# Designing a minibinder against SirA

The target is the sporulation inhibitor of replication protein SirA, from Bacillaceae.

Target sequence: MRHYELYLLSDEVAASFSGKEAKLFQLFTERAKAKQSERHIYDRQVDYITKPLPKAKLHEALQKRYGLKKGNGYELRSVFNERNRCLVELGDKSIQLEALGDLSAETTVFDVLKEVDSHFFAVNVADGRFGWLQPFEKQRVL

Starting binder sequence: MLTLEEWKEEAKEFMKELKKIAKEEGLGGKSDEEILKIAGSTLPLTDEQYFLIFLYKNFIINP

The two are predicted to dock like this:
């Protein structure tokens, strides 16, 4: 099972840390390893770089594609691949995502989230994976 | 909007302030990392100041 936490970074942080995503990931790694007595330091750091989730827009986008809602959570099941499951929980500052099966389970959800905001940053601390759902691309001027 | 380099400079300036406080409190022999941990645990820092601690640690101490 794969666990992701997704955050909206502030516009300033998203722009300034383009190409420095490993340093942002290091913050979340240190937070996960922190002693209880020190956790608040990392929580304050995460709070500074993040902004509140647009929960109404997120619910609308998820309901449009999946049609199911259970409180703040959505459960996705693939008809063609019964091993693929995804549980999505919307928090105030983060999206909790649990994925089972192949990588298409969470990729489908990531595609929906990209429609809401381009600056979602996803972390999977246990597997050492991180990145933007929609990476900044070099634009060509023709 | 601040660039990353401008933020790093603010983090360096904040660290100078923390070192002055540490010297006044009799902690002048502590490493930068120890000073940052003590400051984060004991001082009434703003969220920006907590972020400056992160920046100093991850870009100055451990570039």

All structures and binding effects described here come from computation, not measurement.

## F51A

Problem: Binder Phe51, in helix 3, rests against target Phe17, Tyr48 and Ile49. What does replacing it with alanine do?

Solution: The variant comes out far behind in the prediction, with no reliable bound arrangement. Removing the ring probably leaves a hydrophobic patch unfilled. The starting design remains the running best.

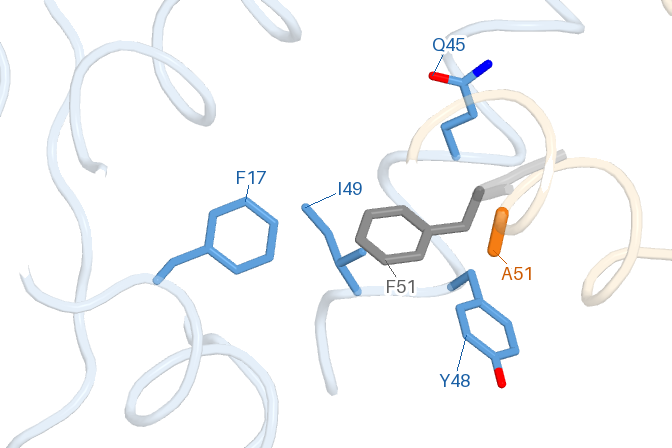
F51A, with the old side chain gray, the new one orange, and target Phe17, Gln45, Tyr48 and Ile49 blue. Each close-up shows one of several predicted models, with close polar atoms joined by dashes; the description keeps to bonds found in a majority of the models.

## L45Y

Problem: Binder Leu45, in a loop, makes a backbone hydrogen bond to target Arg44. How does tyrosine fare here?

Solution: This is a much poorer predicted binder, and its placement is uncertain. A backbone contact does not explain why the side chain matters so much.

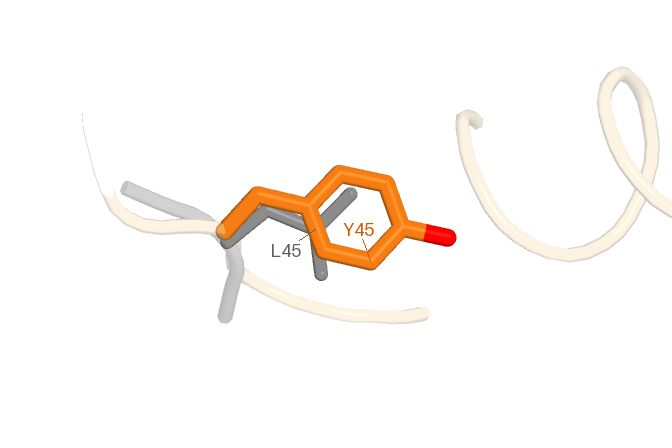
L45Y in the binder's loop.

## E48K

Problem: Binder Glu48, in helix 3, lies against target Tyr48. What follows from reversing its charge with lysine?

Solution: The variant comes out ahead in the prediction and becomes the running best. Lysine keeps the contact. Binder Trp7 trades target Val13 for Tyr48, and binder Phe59 gains target Lys20. These shifts may help, as may a positive charge near an aromatic ring.

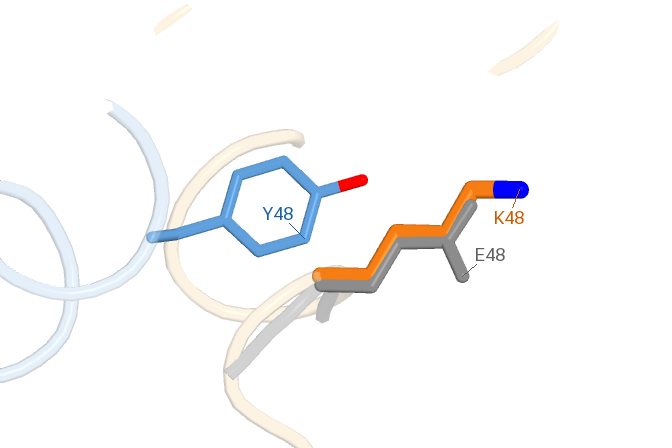
E48K beside target Tyr48.

## F59Y

Problem: Binder Phe59, in helix 3, touches target Phe17, Lys20 and Lys23. What does tyrosine's added hydroxyl do?

Solution: The replacement is predicted to be severely damaging, and no dependable complex emerges. The hydroxyl may crowd the site or be costly to bury.

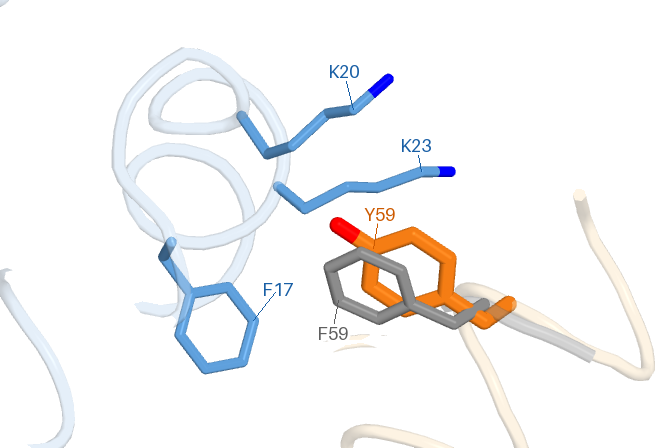
F59Y with target Phe17, Lys20 and Lys23.

## N58Q

Problem: Binder Asn58, in helix 3, forms a backbone hydrogen bond to target Lys23. How does the longer glutamine compare?

Solution: It is inferior by the score. Glutamine keeps that bond, touches target Gln26 and hydrogen-bonds to target Glu30, but binder Trp7 loses target Phe17. The polar gains may not repay the lost aromatic packing.

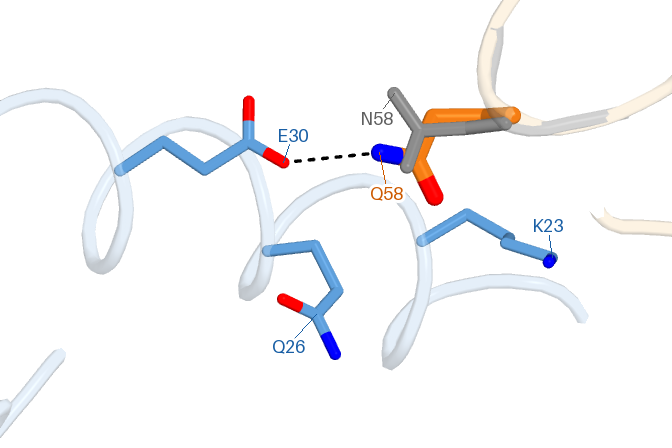
N58Q with target Lys23, Gln26 and Glu30.

## F59Q

Problem: What happens when glutamine replaces binder Phe59 against target Phe17, Lys20 and Lys23?

Solution: The variant falls far behind in the prediction and cannot be placed with confidence. Together with F59Y, this suggests that the target's ring and lysine carbon chains prefer a wholly nonpolar partner.

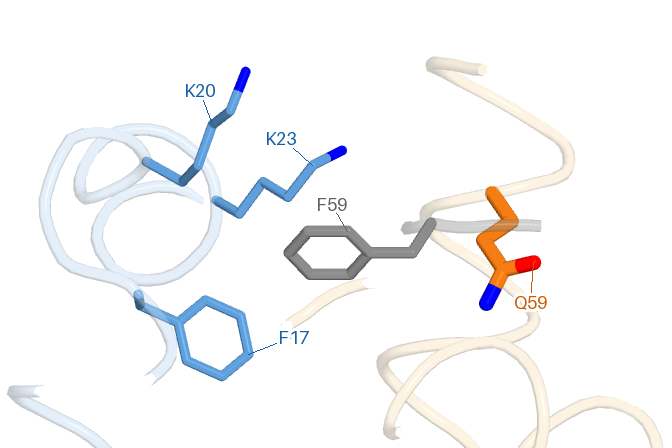
F59Q with target Phe17, Lys20 and Lys23.

## L45V

Problem: Binder Leu45 meets target Arg44 through a backbone hydrogen bond. What is the effect of valine, smaller but still hydrophobic?

Solution: It gives a far poorer predicted binder. The bond survives, while binder Phe54 loses target Gln45. Since tyrosine also fares badly, leucine's shape may support the loop, though the contacts do not establish this.

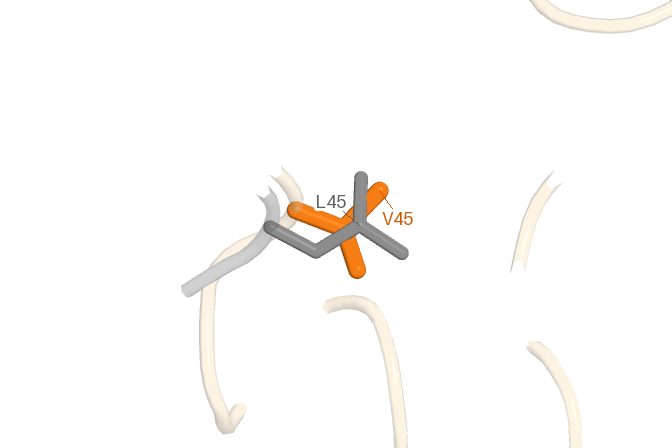
L45V in the binder's loop.

## S41L

Problem: Binder Ser41, in helix 2, only grazes target Ile41. What does leucine do in its place?

Solution: The replacement is predicted to be advantageous and joins E48K in the running best. Leucine settles against target Glu38 and Ile41, and binder Met1 gains target Ala15. The larger nonpolar side chain probably fills space that serine leaves open.

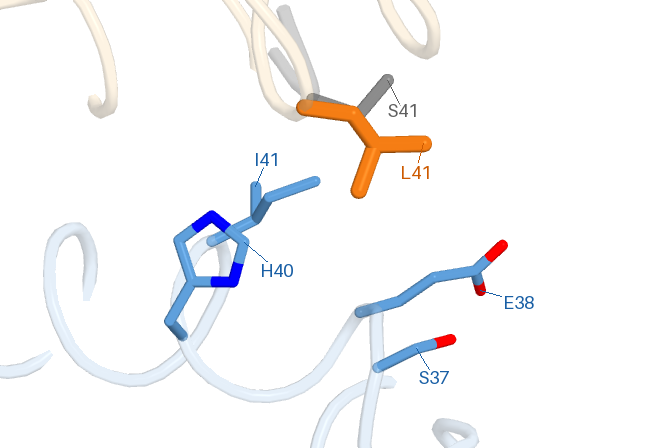
S41L with target Ser37, Glu38, His40 and Ile41.

## L2I/L4S/F59Y

Problem: Binder Leu2, in a loop, makes backbone hydrogen bonds to target Glu12 and Ser16. Binder Leu4, in helix 1, touches target Phe17 and Lys20, while binder Phe59 touches both and Lys23. How do isoleucine, serine and tyrosine, respectively, fare together?

Solution: The variant is greatly inferior by the score. Binder Ile2 keeps the Ser16 bond but merely touches Glu12. Binder Ser4 touches Phe17 and hydrogen-bonds to target Ser16 and Lys20, while binder Tyr59 loses Lys20. Binder Met1, Phe54 and Asn62 also lose contacts. F59Y is the likely cause, given its effect alone, but the others may contribute.

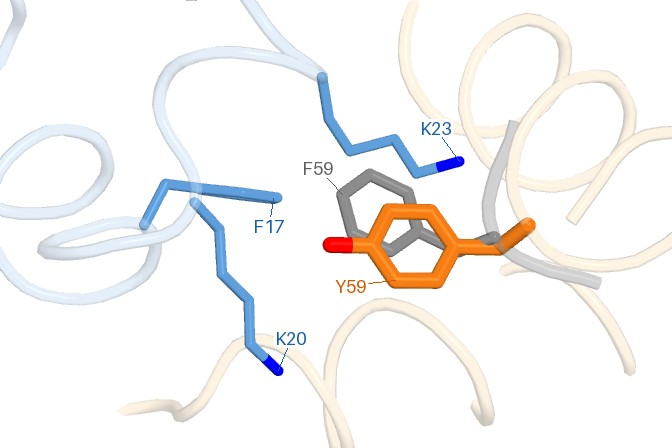
F59Y, one of this variant's replacements, with target Phe17, Lys20 and Lys23.

## L4Q

Problem: Binder Leu4 leans on target Phe17 and Lys20. What changes with polar glutamine?

Solution: The prediction is about level, so the running best keeps leucine. Glutamine retains both contacts and hydrogen-bonds to the backbone of target Ser16, perhaps offsetting its lower hydrophobicity.

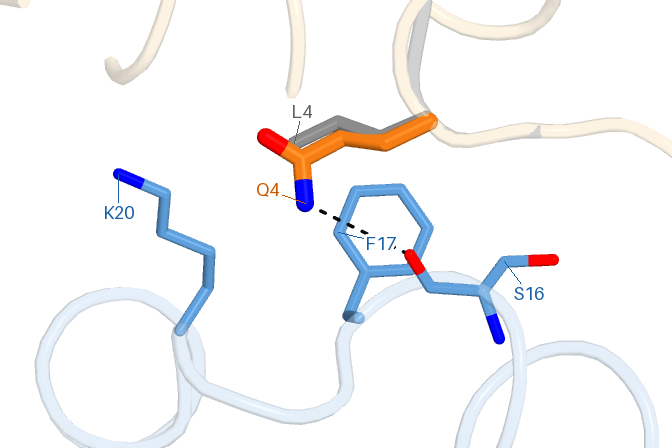
L4Q with target Ser16, Phe17 and Lys20.

## D47N

Problem: Binder Asp47, in helix 3, forms a salt bridge with target Arg44 and touches target Tyr48. How does neutral asparagine compare?

Solution: It is predicted to be tolerated, with no clear gain, and is not carried forward. Asparagine touches both residues and hydrogen-bonds to Arg44, suggesting that the salt bridge is dispensable.

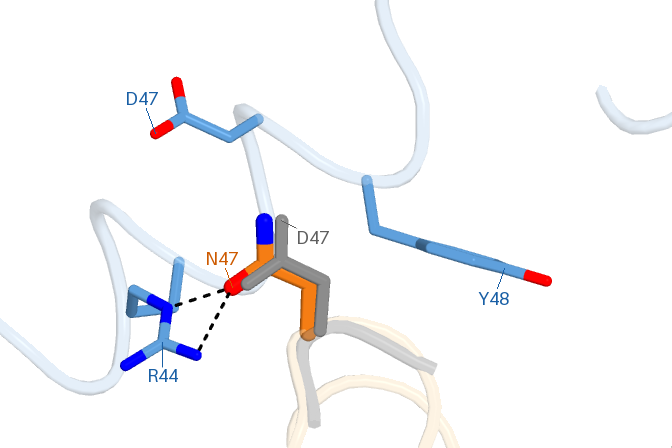
Binder D47N with target Arg44, Asp47 and Tyr48.

## N62H

Problem: Binder Asn62, in the C-terminal loop, makes a backbone hydrogen bond to target Lys23. What does histidine do here?

Solution: The variant roughly ties by the score, leaving the running best unchanged. The bond persists, probably because it depends little on the side chain.

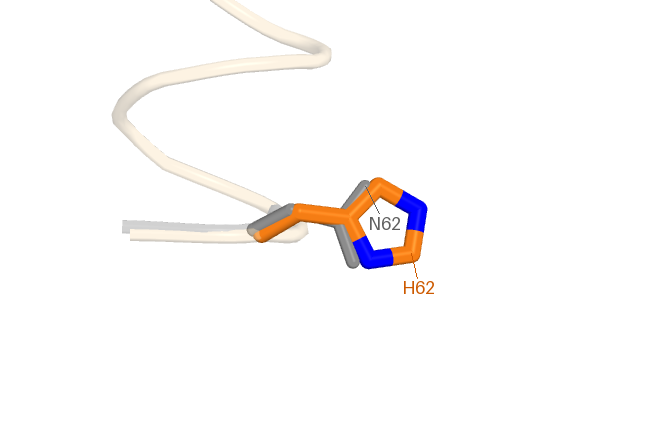
N62H near the binder's C-terminus.

## F54A

Problem: Binder Phe54, in helix 3, sits against target Leu24, Leu27 and Gln45. What results from trimming it to alanine?

Solution: The result is a poorer predicted binder. Alanine reaches only Gln45. Binder Phe51 picks up target Leu27 and binder Asn58 engages target Gln26, but this apparently cannot make up for the missing ring.

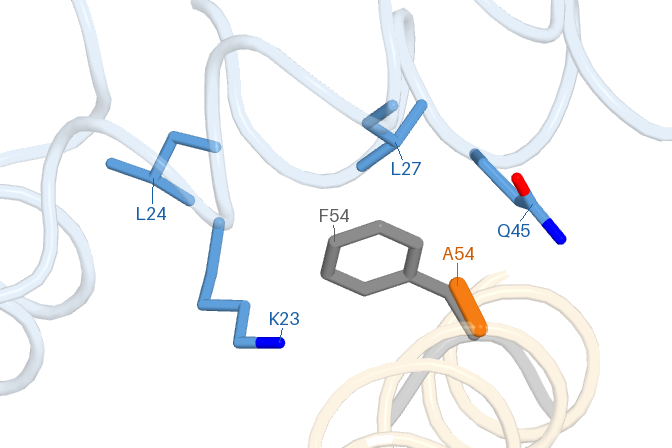
F54A with target Lys23, Leu24, Leu27 and Gln45.

## F51V

Problem: Binder Phe51 spans target Phe17, Tyr48 and Ile49. How does valine fare on this patch?

Solution: It comes out far behind in the prediction. Valine retains only Tyr48, while binder Trp7 loses target Phe17 and binder Phe54 loses target Leu24. Hydrophobicity without bulk seems insufficient.

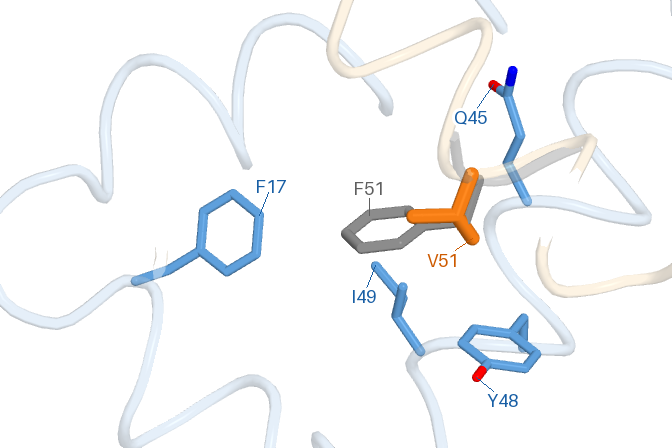
F51V with target Phe17, Gln45, Tyr48 and Ile49.

## L2K/K37L/D47K

Problem: Binder Leu2 has backbone hydrogen bonds to target Glu12 and Ser16. Binder Lys37, in helix 2, touches target Glu38 and forms a salt bridge with it. Binder Asp47 pairs with target Arg44 and touches target Tyr48. What happens with lysine, leucine and lysine, respectively?

Solution: The variant is superior by the score and becomes the running best. Binder Lys2 keeps only the Ser16 bond, and binder Leu37 touches Glu38 without a bridge. Binder Lys47 keeps Tyr48 and forms a salt bridge with the target's Asp47. Binder Trp7 gains a hydrogen bond to target Ser16, while binder Leu45 loses its bond to target Arg44. The new charge pair may help, but no replacement can be credited individually.

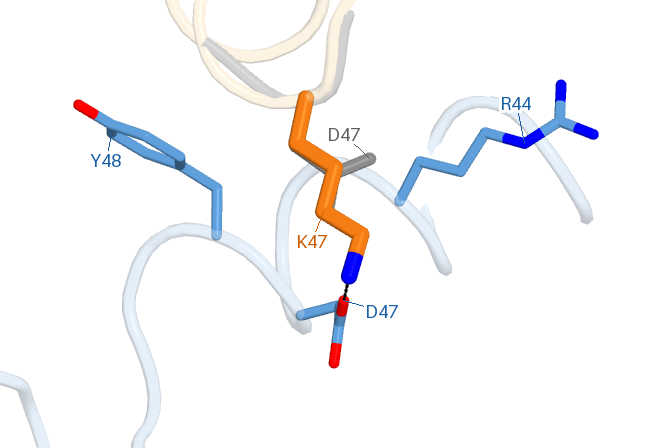
Binder D47K, one of this variant's replacements, with target Arg44, Asp47 and Tyr48.

## F51K

Problem: What does long, charged lysine do in place of binder Phe51, against target Phe17, Tyr48 and Ile49?

Solution: It is predicted to be highly damaging, with no trustworthy binding geometry. Burying a charge is probably costly and, like alanine and valine, lysine lacks the ring's broad surface.

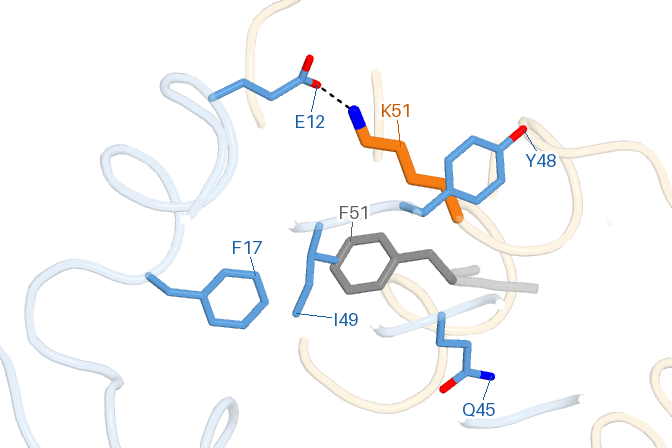
F51K with target Glu12, Phe17, Gln45, Tyr48 and Ile49.

## E48K/S41L/L2K/K37L/D47K

The overall best design carries these replacements. It is a far better predicted binder than the start, with a confidently modelled interface.

Final sequence: MKTLEEWKEEAKEFMKELKKIAKEEGLGGKSDEEILLIAGLTLPLTKKQYFLIFLYKNFIINP

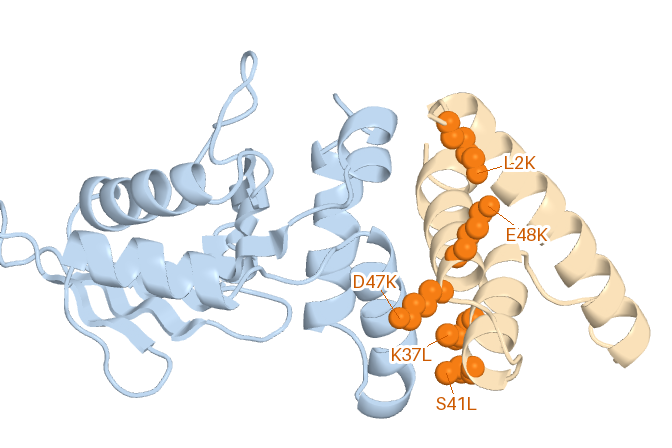
The final complex, with the target pale blue, the binder pale orange and the replaced side chains as orange spheres.

## What SirA wants from a binder

The predictions favor an aromatic face on binder helix 3: Phe51 against target Phe17, Tyr48 and Ile49; Phe54 against target Leu24, Leu27 and Gln45; and Phe59 against target Phe17, Lys20 and Lys23. Binder Trp7 adds packing nearby, although no variant replaces it.

Around this face, they favor leucine at binder positions 41 and 45 and lysine at 48. Binder Lys2, Leu37 and Lys47 are supported only as a set, while glutamine at 4 and histidine at 62 are tolerated.

On the binder, the predictions argue against shrinking Phe51 or Phe54, placing a charge at 51, adding polarity at 59, swapping Leu45 for tyrosine or valine, and lengthening Asn58 to glutamine. They favor preserving nonpolar packing over collecting extra hydrogen bonds.